# Mutating an antibody Fv against an aryl-sulfate sulfotransferase N-terminal domain protein

The binder covers a surface of strands and flanking loops on an aryl-sulfate sulfotransferase N-terminal domain-containing protein from Bacillota. This surface offers aromatic and aliphatic side chains, an arginine, and stretches rich in threonine and asparagine.

Target sequence: MTNPYGTNTTSVYMYFKTSDELQATYTIHCEGYNDFSRTLNNNTLSGYTTNHEYLLVGAISGQINTITVTLTNKQGNPVDTLSWSYNAPSLQGGD

Starting antibody Fv: VH: QVQLQQWGAGLLKPSETLSLTCAVYGVSISGTDLYWIRQPPGKGLEWIGEIFSSGQTFYNPSLKSRVTISVDTSKNQFSLKLSSVTAADTAVYYCARLYNYYDGGSDDAEDIWGQGTMVTVSS VL: DIQMTQSPSSLSASVGDRVTITCRASQSILFLLNWYQQKPGKAPKLLIYAADNLESGVPSRFSGSGSGTDFTLTISSLQPEDFATYYCQQILSYPFTFGQGTKLEIK

Co-folded model of the target and the binder:
Amino acid sequence: MTNPYGTNTTSVYMYFKTSDELQATYTIHCEGYNDFSRTLNNNTLSGYTTNHEYLLVGAISGQINTITVTLTNKQGNPVDTLSWSYNAPSLQGGD
Amino acid sequence: QVQLQQWGAGLLKPSETLSLTCAVYGVSISGTDLYWIRQPPGKGLEWIGEIFSSGQTFYNPSLKSRVTISVDTSKNQFSLKLSSVTAADTAVYYCARLYNYYDGGSDDAEDIWGQGTMVTVSS
Amino acid sequence: DIQMTQSPSSLSASVGDRVTITCRASQSILFLLNWYQQKPGKAPKLLIYAADNLESGVPSRFSGSGSGTDFTLTISSLQPEDFATYYCQQILSYPFTFGQGTKLEIK
Repeated sequence: MTNPYGTNTTSVYMYFKTSDELQATYTIHCEGYNDFSRTLNNNTLSGYTTNHEYLLVGAISGQINTITVTLTNKQGNPVDTLSWSYNAPSLQGGD
Repeated sequence: QVQLQQWGAGLLKPSETLSLTCAVYGVSISGTDLYWIRQPPGKGLEWIGEIFSSGQTFYNPSLKSRVTISVDTSKNQFSLKLSSVTAADTAVYYCARLYNYYDGGSDDAEDIWGQGTMVTVSS
Repeated sequence: DIQMTQSPSSLSASVGDRVTITCRASQSILFLLNWYQQKPGKAPKLLIYAADNLESGVPSRFSGSGSGTDFTLTISSLQPEDFATYYCQQILSYPFTFGQGTKLEIK
């Protein structure tokens, strides 16, 4: 298993709304690499919201990544999980 | 009011290890994603890497063999180490906090930069 | 790496002028571009995130536009405090590369 840190990665922009206030956590899985996970939060907010606008960092460029987003309510219960494959574009060598 | 204050040795000889510290005030470091960025004198900006609140890091591939970004939660500080320096590593080094403006439509999370540390590597 | 090329590299203008600075990416970065202002001896300051979103506290005379590979920062009426160097940065792919900068000087 290879640590993804120090490898070229591609960010994924994600926007969606929910009826309840939920907190999002995402995990990126790429074969041959350790998983990367992040709870989408800021220090000045609770992290629970109905309007979700995120930049998901960490998809390995030029590879197929499995991205999983879990939505958790204020009681700590997961209420929805989305998972999809993302074929991250290759970056051109240029520097 | 989140504030970043940074320090470290400003003069190095070739082959030494650059070591800088950035202290975070006004918020717990465990909830903060932080960047290191550098700027050679009279030149543009270069992204060095990022550390997330989890402790996971991403580095510029051009530096990844020499760079380590780490966190000390007990001191609310994070650090940069860059090994085997040369004159090409002479730059002002900044720590910065950039991540929260993509969080649910709030703009409370401002872009906050440390004051910068000039690091000179002698020839 | 994604290369970011700014134009012009430097520019002279008078107070009150409308100023336009461009930034071109070597491949599509969607709308994932930031603009920064840097005054001598100071850290950069974020002006615009995600191509066209004005950061809190930034005057409304600043605006951004573009998507894909071509982006523009516009200052509608230049003020004395706007003389600085401006940088774009792509935030699609690590490393999050910057343009080489555009130095805006007083005429």

All structures and binding effects here are computed, and none has been measured. Numbering is sequential along each chain. Binder residues are marked heavy-chain or light-chain, and unmarked residues belong to the target. Each variant is compared with the reference, the best design so far.

1. Light-chain Y94S replaces a CDR-L3 tyrosine that packs against Thr9 and Val57 while its backbone hydrogen-bonds to Asn8 and Thr9. The modelled interface improves, and this becomes the reference. Serine keeps the backbone bonds and adds hydrogen bonds to Thr9, suggesting that a small hydroxyl side chain suits this polar loop better than a ring.

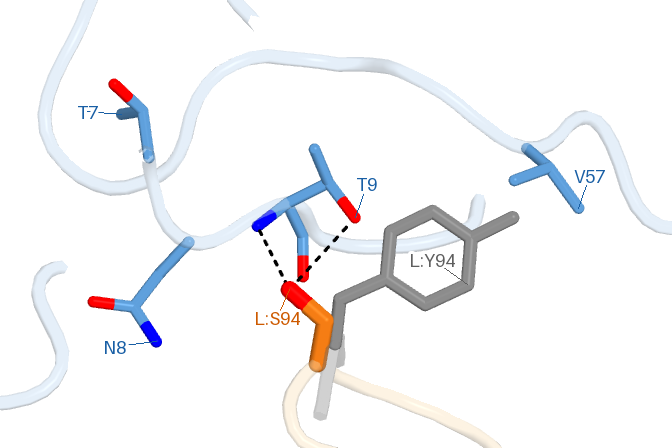
Light-chain Y94S beside Asn8, Thr9 and Val57, with the old side chain gray, the new one orange and target residues blue. In every panel, a dashed line is a polar contact in that particular model; some don't hold up in repeat predictions, and the text doesn't count them.

2. Heavy-chain G105L + light-chain S94A changes a CDR-H3 glycine without lasting target contact and the serine bonded to Asn8 and Thr9. The variant comes out behind in the prediction. The binder shifts, and neither new residue holds a contact. Losing the hydroxyl is a plausible cause, though the leucine may contribute.

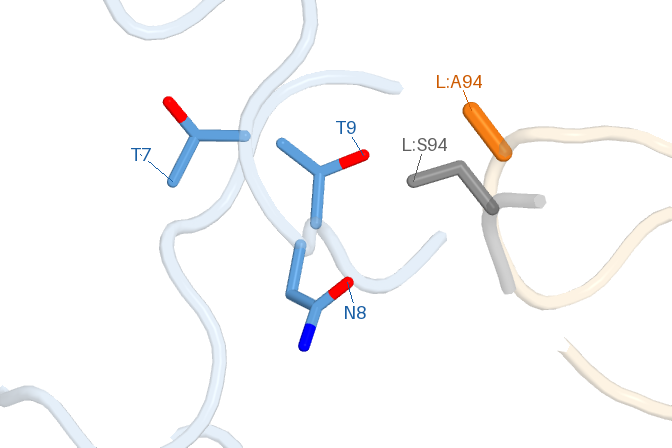
Light-chain S94A beside Thr7, Asn8 and Thr9.

3. Heavy-chain Y102L replaces a CDR-H3 tyrosine lying against Tyr13, Glu53, Tyr54 and Leu55. The prediction is essentially unchanged, so the reference stays. Leucine retains packing with Tyr54 and Leu55, which may be enough, although the backbone bond to Leu55 disappears.

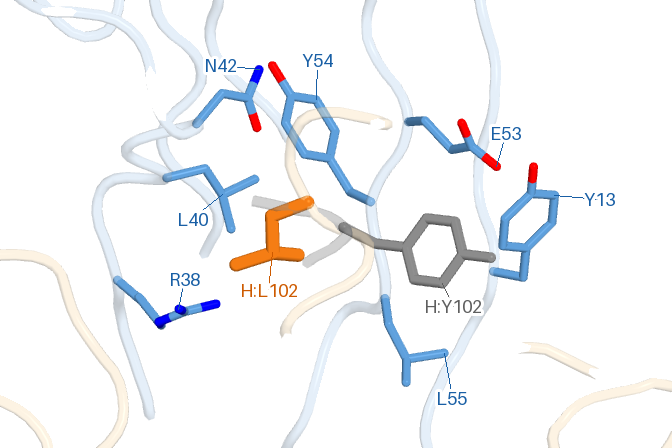
Heavy-chain Y102L among Tyr13, Glu53, Tyr54 and Leu55.

4. Heavy-chain F52N replaces the CDR-H2 ring resting on Phe36 and Arg38. The mutation is predicted to destabilize the complex severely. No reliable binding arrangement emerges. A small polar amide probably cannot cover the aromatic ring and long arginine side chain as phenylalanine does.

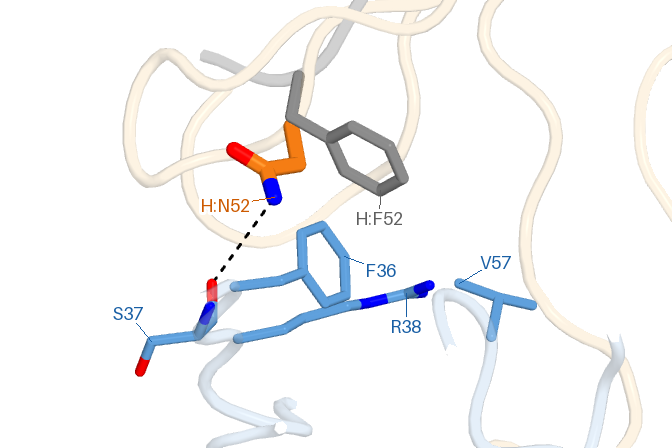
Heavy-chain F52N with Phe36, Arg38 and Val57.

5. Heavy-chain F58L changes another CDR-H2 ring, which touches Pro4, Thr9, Phe36, Val57 and Gly58. This variant comes out ahead in the prediction and becomes the reference. Leucine touches only Phe36, but hydrogen bonds return from heavy-chain Gln56 to Ser37 and from light-chain Asp1 to Asn8. Less bulk may let the surrounding interface settle.

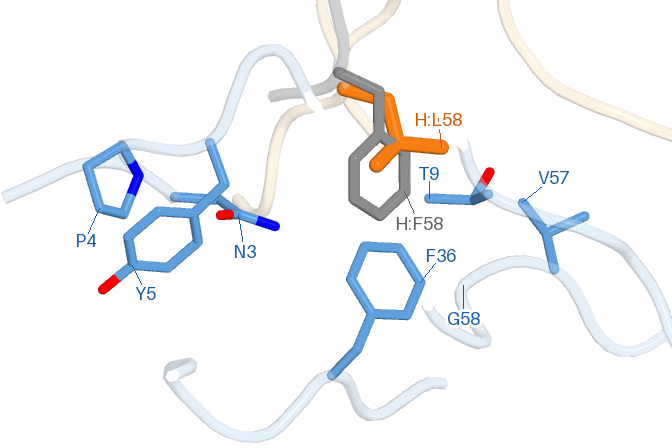
Heavy-chain F58L near Pro4, Thr9, Phe36 and Val57.

6. Light-chain S93R replaces a CDR-L3 serine that hydrogen-bonds to Thr10 and touches Leu91. The modelled interface deteriorates sharply. Arginine reaches Pro89 and the Ser90 backbone but loses the Thr10 bond, while heavy-chain Tyr102 loses its backbone bond to Leu55. The long, charged side chain may disturb how the antibody sits.

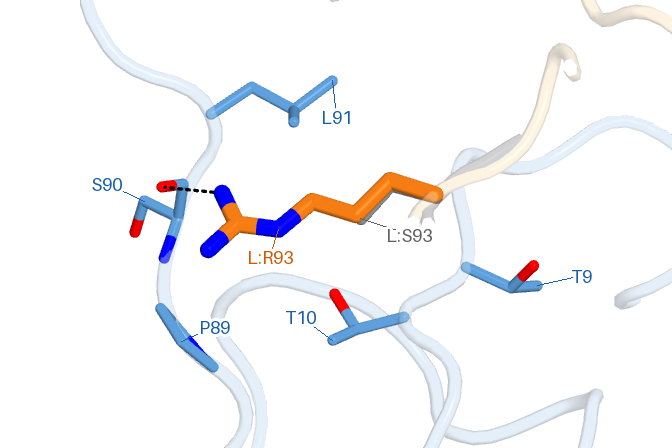
Light-chain S93R near Thr10, Pro89, Ser90 and Leu91.

7. Heavy-chain T32V + Y102W alters a CDR-H1 threonine grazing Asn43 and the tyrosine against Tyr13 and Glu53 through Leu55. The prediction stays about level, and neither mutation is kept. Valine makes no persistent contact, while tryptophan covers the same residues as tyrosine, again suggesting that this site accepts different hydrophobic shapes.

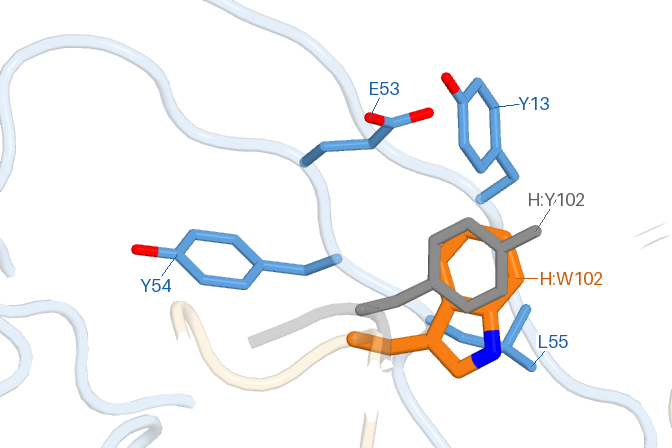
Heavy-chain Y102W beside Tyr13, Glu53, Tyr54 and Leu55.

8. Heavy-chain Y102F + light-chain F31W + light-chain S93R changes that same tyrosine, a CDR-L1 ring on Tyr13, and the serine bonded to Thr10. Together they come out behind in the prediction. Both new rings preserve their predecessors' contacts. Arginine bonds to Thr10 and Ser90, but light-chain Ile2 loses Leu91. Variant 6 makes arginine the likeliest cause.

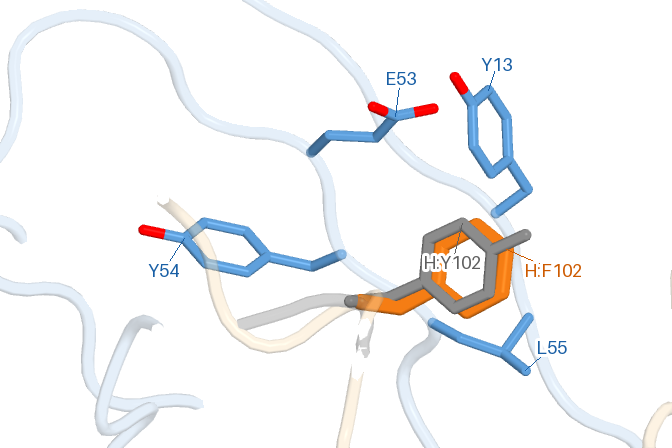
Heavy-chain Y102F beside Tyr13, Glu53, Tyr54 and Leu55.

9. Heavy-chain D33N + F52L + Y59P replaces the CDR-H1 aspartate salt-bridged to Arg38, the ring on Phe36, Arg38 and Val57, and a CDR-H2 tyrosine grazing Gly6 and Thr7. The combination is predicted to destabilize the complex greatly, and the binder cannot be placed reliably. Lost charge, reduced packing and proline's backbone constraint could each contribute.

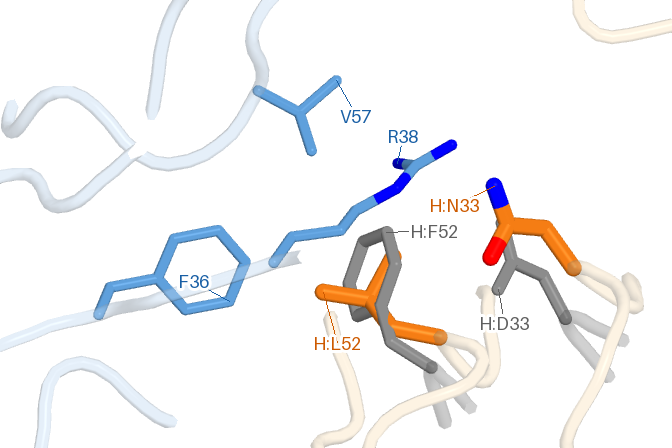
Heavy-chain D33N + F52L with Phe36, Arg38 and Val57.

10. Heavy-chain G104Y + light-chain I91V changes a CDR-H3 glycine backbone-bonded to Glu53 and a CDR-L3 isoleucine brushing Ser11 and Leu55. The modelled interface deteriorates. The new tyrosine packs against Tyr13 and Glu53, and valine against Leu55, but heavy-chain Tyr102 loses Tyr13. The two binder rings may compete for one surface.

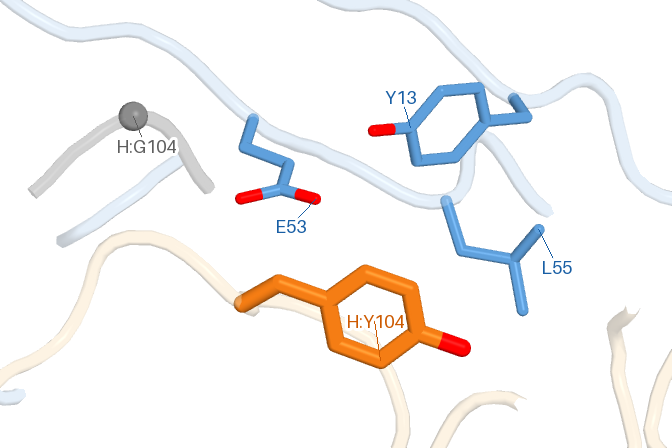
Heavy-chain G104Y near Tyr13, Glu53 and Leu55, with the old binder laid onto the new pose.

11. Light-chain I91G + S94G + F96W changes that isoleucine, the serine bonded to Thr9, and a CDR-L3 ring just reaching Val57. The variant falls far behind in the prediction. Tryptophan packs against Val57, but the side-chain bonds to Thr9 vanish and light-chain Ser93 loses its Thr10 bond. Two glycines may leave the loop too flexible.

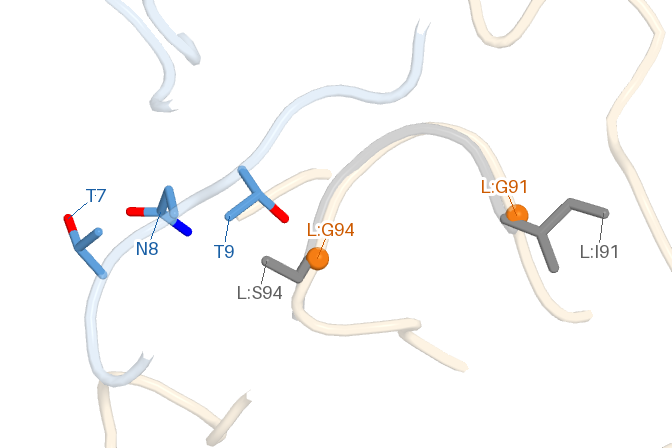
Light-chain I91G + S94G with Thr7, Asn8 and Thr9.

12. Heavy-chain L34W + F52W + S54N changes a CDR-H1 leucine without lasting contact, the ring on Phe36, Arg38 and Val57, and a CDR-H2 serine grazing Ser37. The set is predicted to stabilize the complex and joins the reference. Heavy-chain Trp52 keeps the same partners, heavy-chain Asn54 bonds to the Ser37 backbone, and heavy-chain Trp34 gains no contact. The broader ring and added bond may both help, but no mutation is isolated.

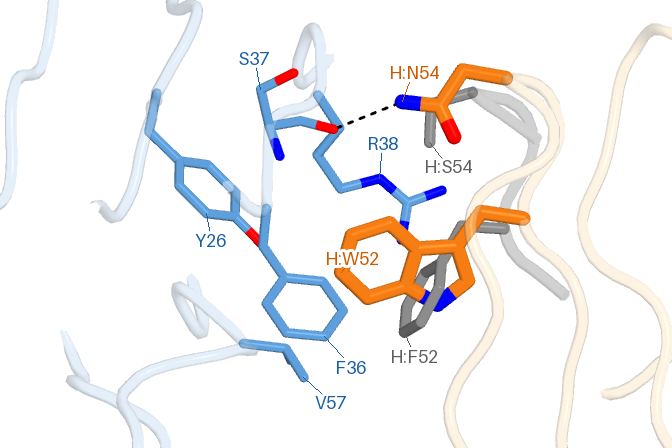
Heavy-chain F52W + S54N beside Phe36, Ser37, Arg38 and Val57.

13. Heavy-chain D103F + heavy-chain G105Y + light-chain P95K replaces a CDR-H3 aspartate bonded to the Asn41 and Asn42 backbones, a glycine skimming Asn42 and Thr44, and a CDR-L3 proline brushing Asn8. The modelled interface deteriorates drastically, leaving no trustworthy placement. Bulky rings may crowd the polar target loop, and removing proline may reshape CDR-L3.

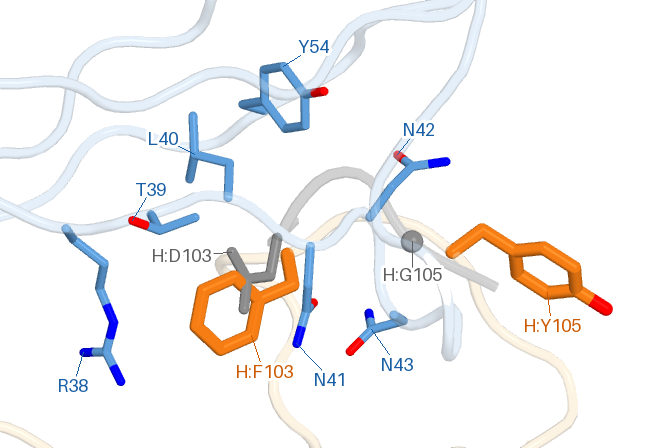
Heavy-chain D103F + G105Y with Leu40, Asn41, Asn42 and Asn43.

14. Heavy-chain T57S + light-chain N53S changes a CDR-H2 threonine lightly touching Phe36 and a CDR-L2 asparagine without steady contact. The pair comes out ahead in the prediction and is carried forward. Heavy-chain Ser57 packs against Tyr5, and heavy-chain Tyr59 gains a backbone bond to it. Removing a methyl group may allow a closer approach, though the light-chain serine, also without contact, could act indirectly.

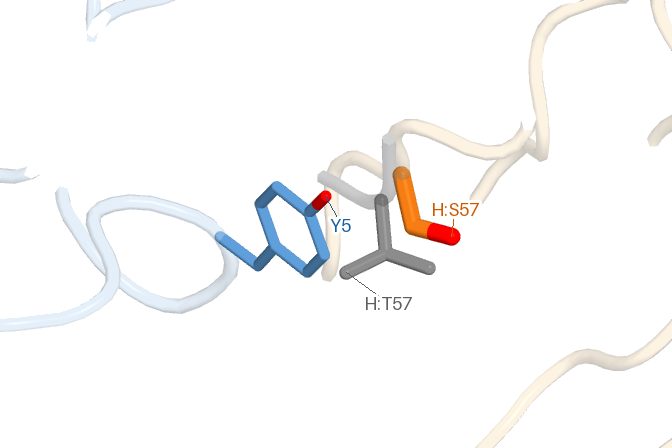
Heavy-chain T57S beside Tyr5.

15. Heavy-chain S57I + heavy-chain Y99N + light-chain F31K replaces the serine on Tyr5, a CDR-H3 tyrosine bonded to Asn43, and the ring on Tyr13. These mutations are predicted to destabilize the complex. Isoleucine only grazes Tyr5 and Phe36, while asparagine and lysine hold no contacts. Any of these losses could explain the result.

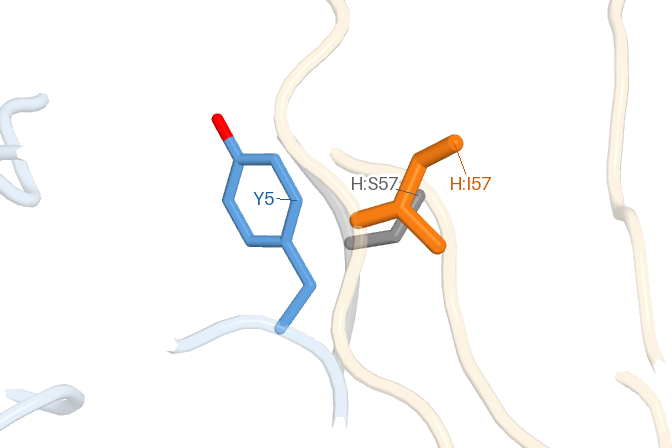
Heavy-chain S57I beside Tyr5.

16. Heavy-chain D33L + light-chain S94P changes the aspartate paired with Arg38 and the serine bonded to Asn8 and Thr9. The prediction puts this variant far behind, with no dependable arrangement of the complex. Leucine cannot form a salt bridge, and proline lacks both a hydroxyl and a backbone NH, so two anchors probably fail together.

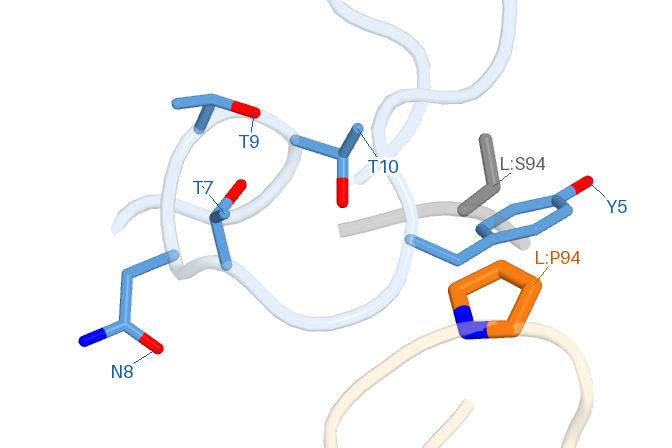
Light-chain S94P with Asn8, Thr9 and Thr10.

17. Heavy-chain Y59E + light-chain L92V changes the tyrosine backbone-bonded to Tyr5 and a CDR-L3 leucine lying against Thr10 and Ser11. The modelled interface deteriorates markedly. Glutamate touches Tyr5 without the backbone bond, and valine keeps its bonds to Ser11 but loses the packing. Heavy-chain Tyr99 also releases Asn43, suggesting a wider disturbance.

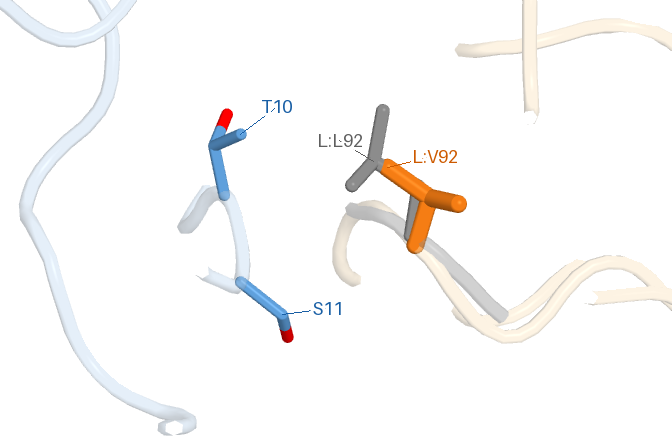
Light-chain L92V beside Thr10 and Ser11.

The best design is variant 14, carrying heavy-chain L34W + F52W + S54N + T57S + F58L and light-chain N53S + Y94S. It comes out far ahead of the start in the prediction, with a confidently modelled interface.

Final sequence: VH: QVQLQQWGAGLLKPSETLSLTCAVYGVSISGTDWYWIRQPPGKGLEWIGEIWSNGQSLYNPSLKSRVTISVDTSKNQFSLKLSSVTAADTAVYYCARLYNYYDGGSDDAEDIWGQGTMVTVSS VL: DIQMTQSPSSLSASVGDRVTITCRASQSILFLLNWYQQKPGKAPKLLIYAADSLESGVPSRFSGSGSGTDFTLTISSLQPEDFATYYCQQILSSPFTFGQGTKLEIK

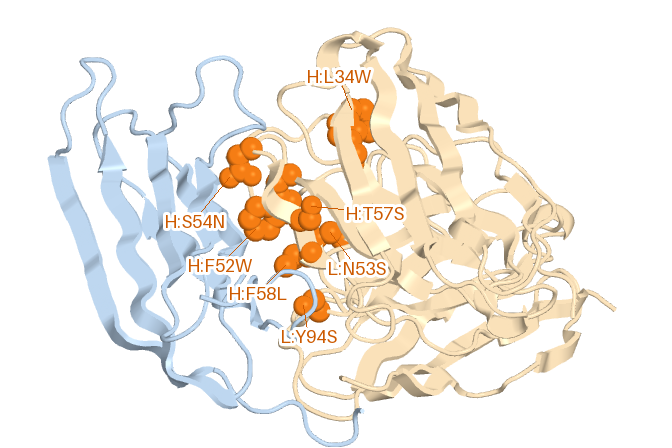
The final complex, with the target pale blue, the binder pale orange and side chains that differ from the start as orange spheres.

The predictions favor an aromatic ring at heavy-chain position 52 over Phe36, Arg38 and Val57, with heavy-chain Asp33 pairing with Arg38. Nearby they prefer leucine to phenylalanine at heavy-chain position 58. Heavy-chain Asn54 beside Ser37 and heavy-chain Ser57 beside Tyr5 are supported only in combination with other mutations.

Along Asn8 through Ser11, they favor backbone pairing, packing by light-chain Leu92, and small hydroxyl side chains at light-chain positions 93 and 94. Heavy-chain position 102 accepts tyrosine, leucine or tryptophan against Tyr54 and Leu55, while heavy-chain Asp103 and heavy-chain Tyr99 supply hydrogen bonds to the loop from Asn41 to Asn43.

The clearest predicted liabilities are asparagine at heavy-chain position 52 and arginine at light-chain position 93. Combined variants also caution against removing either heavy-chain aspartate, introducing glycine or proline into CDR-L3, and putting bulky side chains on the CDR-H3 glycines.